Client: The target is a bacterial DUF1573 domain-containing protein: MAQFDRTIPPGGEGKITLKIKTKGYQGEIRKRAKVHTNDPRKNVEVLTIRAFVKALIYVSHKYIRLRGLKGQEVTKTVRVSTEEDKPLKLEPNAFNLSGKVAYRIEEVEAGREFRIHFTSIPDTVGIYRGFLKLKTNYPERPEIIIWIKAKFQKGA

The starting design is a 91-residue minibinder: GAIPIVDLDLIDIEREPDYRTYIFEVAVDGRPVSLEEVRLDLDDPAYRNLSYIELGLAAAERAHEAVRAEARRRGLRIRINATLELDEPDD

The predicted pose of the binder on its target:
């Protein structure tokens, strides 16, 4: 670290880590592969992960897209769940698409499974980007961010 | 010193017949701040013969350079870690 810090130019240095998930195994299986890049300041490390990997909090989509026509209501649902014994609590913390997208949090199974329903507000045309931030009661994962892209086009 | 660490994590891939868009979450010192979108034209000779894995790496390289170029314009020194998590292709 210190050696590389002394030689880092403006713009910096970087590393690319490739993780390939394979079916049928739990845990991490690492393989090395040589991958050519166009930038000599980059290192590429390849990890093969054979995973049925359980996250502390499962989030089905970190990024959602709402696409439709003006006047057309579109809904997308993000599922959030836990297999931990401690009941999960979710609390809205920030939302920056008010007036373009509405959301509703449904607790499907108390402390275990939530569904977040994002619905387009049909009165708009354009491309809008934002997020919903949720606080959790898990110290290891205190915030969940769901990124949102909404694209509403004029109809015929 | 305390050079900021910028993490780029692939969080989604938009697939269309003639292009593929890779969505990277940009985090500075562990705090997500924005998205970087990389669109690859699958009809471009640079990309049309690349495998699923190679396309992902090309997207990561472009996202990485976009962040480096922004830091360079601002005169900032940063360390960039890109993580490209892909499923084994079965589609």
């Amino acid at each position: 670290m210190a050696q590389f810090d002394r030689t880092i130019p403006p713009g910096g240095e970087g590393k690319i880590t490739l993780k390939i998930k394979t079916k049928g195994y739990q845990g991490e299986i690492r393989k090395r592969a040589k991958v050519h890049t166009n930038d000599p300041r980059k290192n590429v490390e390849v990890l093969t992960i054979r995973a049925f990997v359980k996250a502390l909090i499962y989030v089905s989509h970190k990024y959602i897209r709402l696409r439709g026509l003006k006047g057309q209501e579109v809904t997308k649902t993000v599922r959030v769940s836990t297999e931990e014994d401690k009941p999960l609590k979710l609390e809205p913390n920030a939302f920056n698409l008010s007036g373009k997208v509405a959301y509703r949090i449904e607790e499907v199974e108390a402390g275990r499974e939530f569904r977040i329903h994002f619905t387009s507000i049909p009165d708009t045309v354009g491309i809008y980007r934002g997020f919903l931030k949720l606080k959790t009661n898990y110290p290891e994962r205190p915030e969940i961010i769901i990124w949102i892209k909404a694209k509403f086009q004029k109809g015929a | 010193g305390a050079i900021p660490i910028v993490d780029l994590d692939l969080i989604d891939i938009e697939r269309e017949p003639d292009y593929r868009t890779y969505i990277f979450e940009v985090a500075v010192d562990g705090r997500p701040v924005s998205l970087e979108e990389v669109r690859l034209d699958l009809d471009d000779p640079a990309y049309r013969n690349l495998s699923y894995i190679e396309l992902g790496l090309a997207a990561a390289e472009r996202a990485h350079e976009a962040v480096r170029a922004e830091a360079r314009r601002r005169g900032l020194r940063i360390r960039i870690n890109a993580t490209l998590e892909l499923d084994e292709p079965d589609d």

How does it sit?

Consultant: All the structures and binding outcomes here are computed, not measured. The binder's fourth strand pairs, backbone to backbone, with target residues Glu13 to Lys21, while its helix covers target Ile16 and Leu18. Its other strands meet target Tyr63 and Trp147, with acidic side chains reaching the target's Lys62, Arg65 and Arg67.

Client: What is your verdict on the binder mutation Glu25Ser: help, hindrance or neither?

Consultant: A large predicted hindrance. Glu25, on the second strand, forms a salt bridge with target Lys62, and both packs against and hydrogen-bonds to target Trp147. Serine is uncharged and probably too short to replace those contacts, and the variant has no reliable pose.

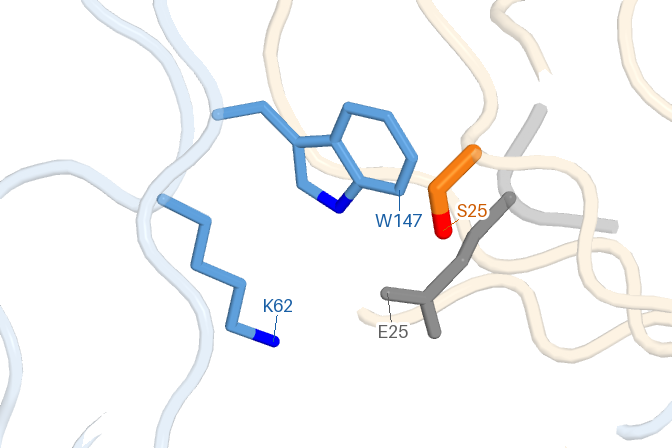
Glu25Ser beside target Lys62 and Trp147, with the old side chain gray, the new one orange and target residues blue. Dashes in these pictures mark polar contacts in a single prediction; a bond that most other predictions lack is treated as absent in the text.

Client: Suppose someone swaps in His64Leu. Is that an upgrade?

Consultant: No, a predicted downgrade. In the helix, His64 rests against target Gly14 and Lys42. With leucine the placement becomes uncertain, perhaps because this spot suits a polar side chain.

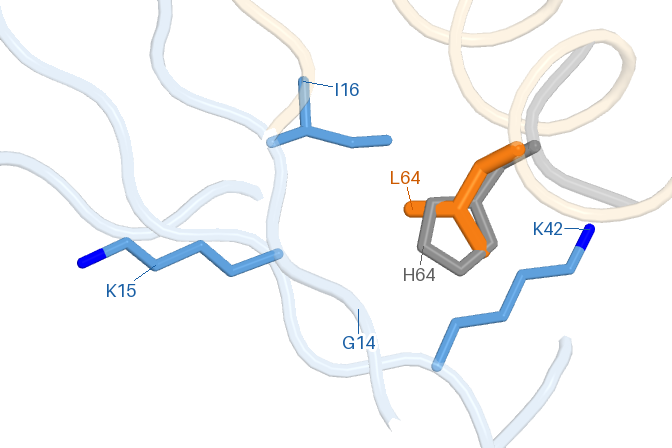
His64Leu with target Gly14, Lys15, Ile16 and Lys42.

Client: Is the Val33Ile, Leu86Asp variant a weaker or stronger partner?

Consultant: Weaker, the prediction says. Val33 only grazes target Trp147, while Leu86 packs against target Leu18 and pairs with the backbone of target Lys19 and Lys21. No dependable pose emerges. Aspartate may disturb that strand pairing, but either mutation could be responsible.

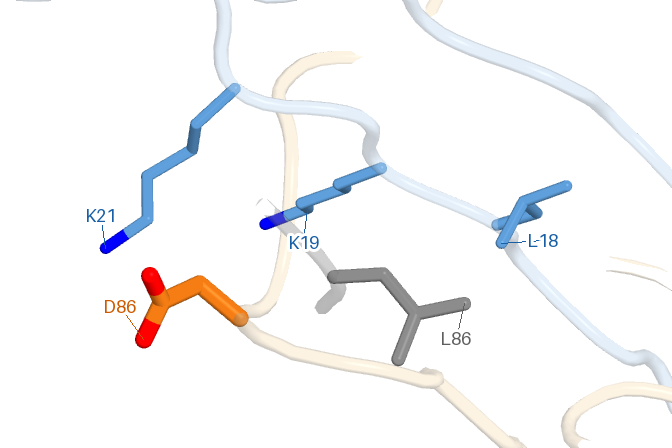
Leu86Asp, laid onto the earlier design's pose, near target Leu18, Lys19 and Lys21.

Client: Give me a call on His64Arg, Ile80Val, Glu85Tyr and Glu88Ala together: keep, cut or indifferent?

Consultant: Keep; predicted binding improves, making this the current lead. Arg64 hydrogen-bonds to the backbone of target Glu13 and lies against target Ile16, so it may supply the polar tip that leucine lacks. Val80 loses Ile80's backbone bonds to target Glu13 and Lys15, though binder Asn81 gains a bond to the latter's backbone. Tyr85 gives up the salt bridge to target Lys21 but still leans on target Lys19, and Ala88 retains the backbone bond to target Lys21. No single mutation can take the credit.

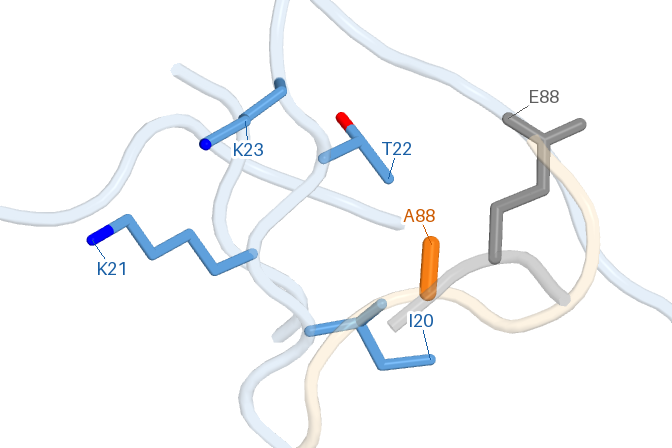
Glu88Ala with target Ile20, Lys21, Thr22 and Lys23.

Client: Do Glu14Trp and Val80Asn help or hinder?

Consultant: They are predicted to hinder. Glu14, on the first strand, forms a salt bridge with target Arg67. Tryptophan instead lies against target Tyr63, Arg65 and Lys149 in a different pose, while Asn80 loses valine's faint contacts. The missing charge pair may matter, but the mutations are not separated.

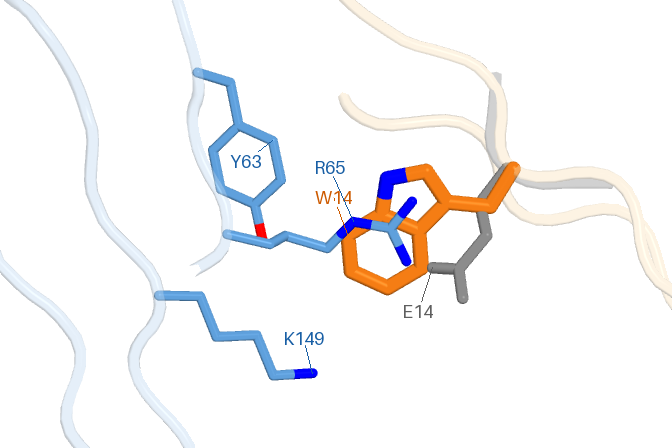
Glu14Trp near target Tyr63, Arg65 and Lys149, with the old binder laid onto the new pose.

Client: Would Asp91Leu be an upgrade?

Consultant: No, more of a wash in the prediction. The binder's last residue has no lasting target contact, and leucine merely brushes target Ile29. The current lead stays.

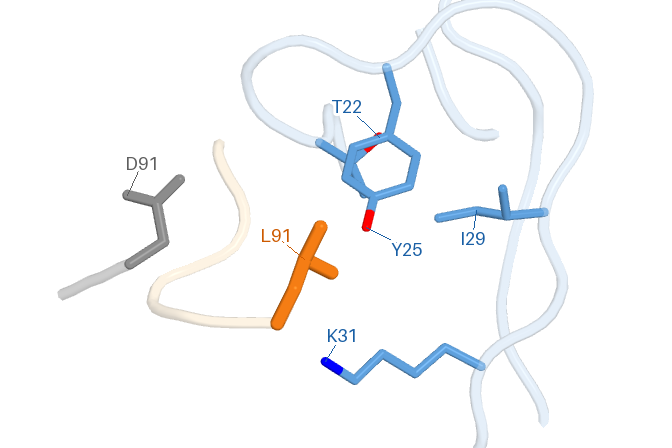
Asp91Leu near target Tyr25 and Ile29, with the old binder laid onto the new pose.

Client: Is the Ile3Leu, Leu35Ala variant weaker or stronger?

Consultant: Stronger, as modelled, so both carry forward. Position 3 makes no steady contact before or after. On the third strand, Ala35 touches target Tyr63 and Trp147 just as leucine does, but the pose shifts. Binder Glu37 gains contact with target Tyr63, binder Ile11 and Asp12 lose it, and Glu25 loses its salt bridge. A smaller side chain may let the sheet settle better against those rings.

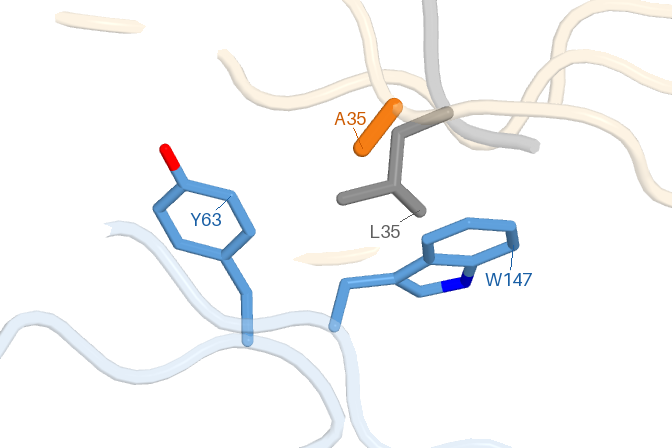
Leu35Ala with target Tyr63 and Trp147.

Client: Keep or cut Glu25Tyr with Asn81Trp?

Consultant: Cut; predicted binding worsens sharply, with no trustworthy pose. The mutations replace Glu25, which hydrogen-bonds to target Trp147, and Asn81, which bonds to the backbone of target Lys15. Either could matter, though the serine trial also points to a need for glutamate at 25.

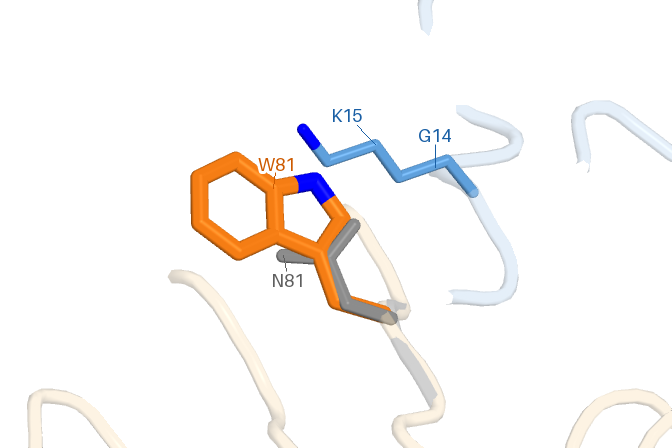
Asn81Trp, laid onto the earlier design's pose, beside target Gly14 and Lys15.

Client: What is your verdict on Ile23Val?

Consultant: A predicted help, and it joins the current lead. Both residues pack against target Tyr63 from the second strand. With valine, binder Asp12 regains that ring and a salt bridge to target Arg65, and binder Glu14 pairs with target Arg67. Removing one methyl group plausibly lets these acids approach.

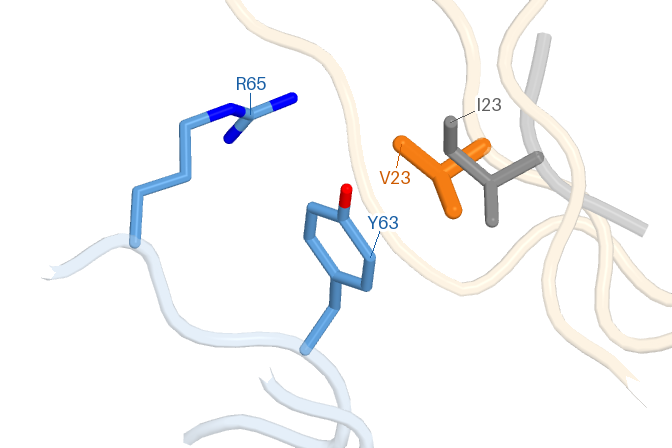
Ile23Val with target Tyr63 and Arg65.

Client: Suppose Leu3Ile restores the original residue. An upgrade?

Consultant: No, the computed result is about even, so leucine stays. Neither holds a target contact, which suggests that Leu35Ala drives the earlier paired gain.

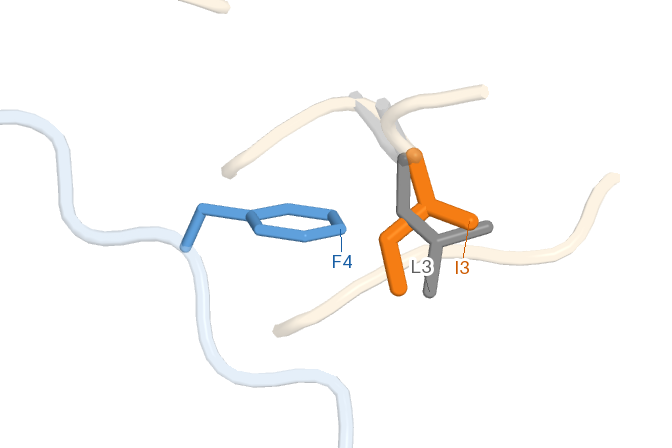
Leu3Ile near target Phe4, with the old binder laid onto the new pose.

Client: Is the Ile11Leu, Ile53His variant a weaker or stronger partner?

Consultant: Much weaker, by prediction. Ile11 touches target Lys62, and leucine adds target Tyr63 and Trp147, but in a different pose. In the helix, histidine loses Ile53's light contact with target Leu18 and Ile20. A polar ring may suit that hydrophobic patch poorly, though the blame cannot be divided.

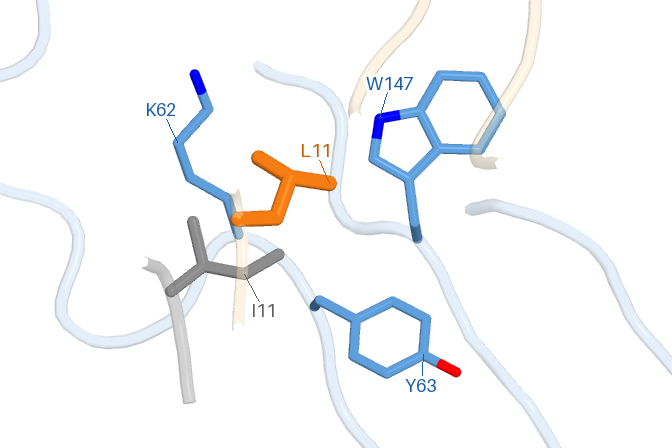
Ile11Leu with target Lys62, Tyr63 and Trp147.

Client: Your call on Thr21Ile?

Consultant: Indifferent; predicted binding is flat, and threonine stays. Both side chains only skim target Arg65, so the added hydrophobic surface seems to have little to cover.

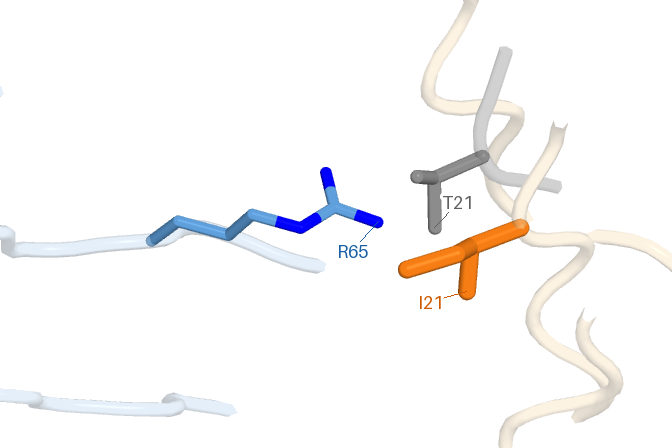
Thr21Ile beside target Arg65.

Client: Is Glu37Pro a help, a hindrance or neither?

Consultant: A major hindrance, as computed. In the current lead, Glu37 hydrogen-bonds to target Tyr63 and forms salt bridges with target Arg65 and Lys149. Proline can do neither, and its missing backbone NH may also disrupt the third strand. The variant finds no convincing pose.

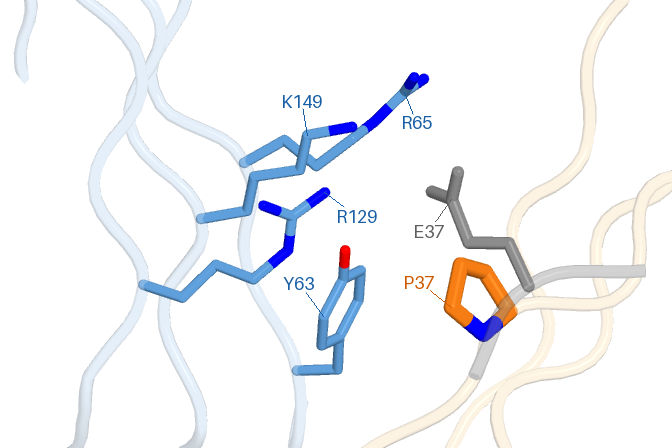
Glu37Pro with target Tyr63, Arg65, Arg129 and Lys149.

Client: Would Leu84Val with Leu86Lys be an upgrade?

Consultant: No, a modelled downgrade. Both leucines pack against target Leu18, and together they pair with the backbone of target Thr17, Lys19 and Lys21. In the variant's different pose, Val84 has no stable contact and Lys86 just reaches target Tyr25. Both charged replacements at 86 accompany losses, though neither comes alone.

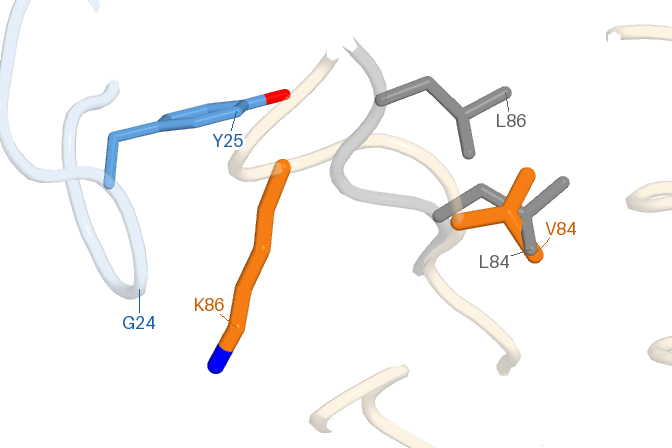
Leu84Val and Leu86Lys near target Gly24 and Tyr25, with the old binder laid onto the new pose.

Client: Is the Pro4Leu variant weaker or stronger?

Consultant: Stronger in the prediction, so it becomes the current lead. Neither residue holds a target contact. Elsewhere, binder Leu57 takes over from Leu86 in packing against target Leu18. The contacts do not explain the gain, though replacing proline might steady the first strand.

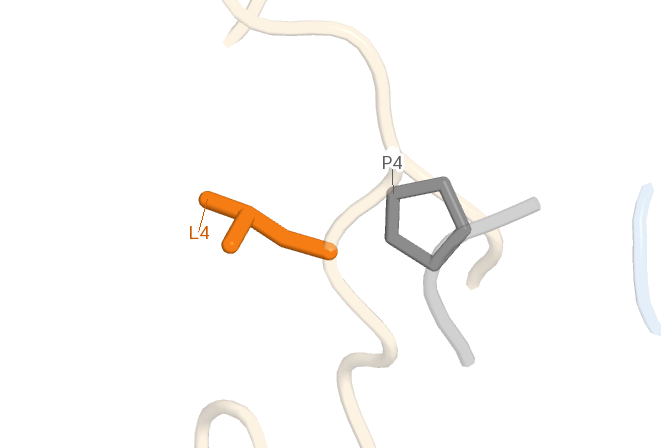
Pro4Leu, with no target residue close enough to be drawn.

Client: Keep or cut Ile53Leu with Tyr85Asp?

Consultant: Cut; binding is expected to worsen. Leu53 touches target Ile20 as isoleucine does. Asp85 trades tyrosine's packing against target Lys19 and Phe52 for a salt bridge with target Lys21. The ring may be worth more than an exposed charge pair, though the change at 53 could contribute.

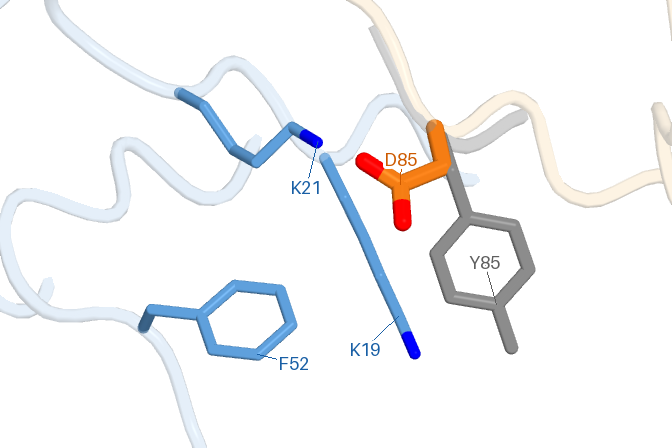
Tyr85Asp with target Lys19, Lys21 and Phe52.

Client: Which design is best overall?

Consultant: The current lead, carrying Ile3Leu, Pro4Leu, Ile23Val, Leu35Ala, His64Arg, Ile80Val, Glu85Tyr and Glu88Ala. It has a confidently modelled interface and far better predicted binding than the start.

Its sequence is: GALLIVDLDLIDIEREPDYRTYVFEVAVDGRPVSAEEVRLDLDDPAYRNLSYIELGLAAAERAREAVRAEARRRGLRIRVNATLYLDAPDD

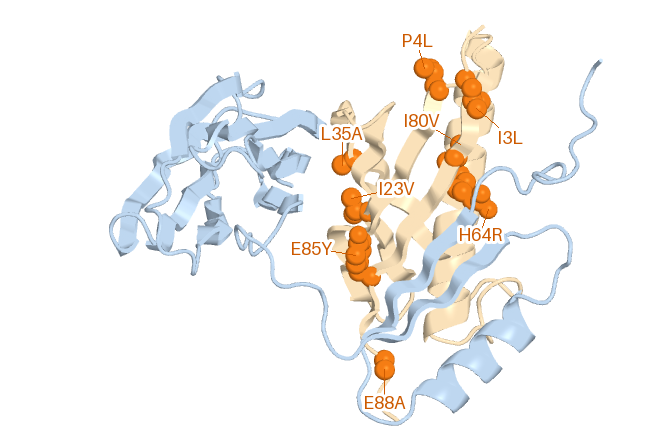
The whole final complex, with the target pale blue, the binder pale orange and side chains that differ from the start as orange spheres.

Client: So what does this target want from a binder?

Consultant: The predictions favor two contact surfaces. One is a strand, binder residues 82 to 88, paired with the target backbone from Lys15 to Lys21. Hydrophobic residues at binder positions 53, 57, 60 and 84 cover target Ile16, Leu18 and Ile20. Binder Arg64, Tyr85 and Leu86 also look suitable, though their individual contributions are unresolved.

The other centers on target Tyr63 and Trp147. It favors compact side chains, binder Val23 and probably Ala35, surrounded by acids: binder Glu25 for target Trp147, and binder Asp12, Glu14 and Glu37 for target Arg65, Arg67 and Lys149.

The predictions argue most strongly against serine at binder position 25 and proline at 37, plainly against leucine at 64, and more tentatively against a charge at 86 or histidine at 53. Extra hydrophobic surface at the fringe, at 21 or 91, brings no predicted benefit.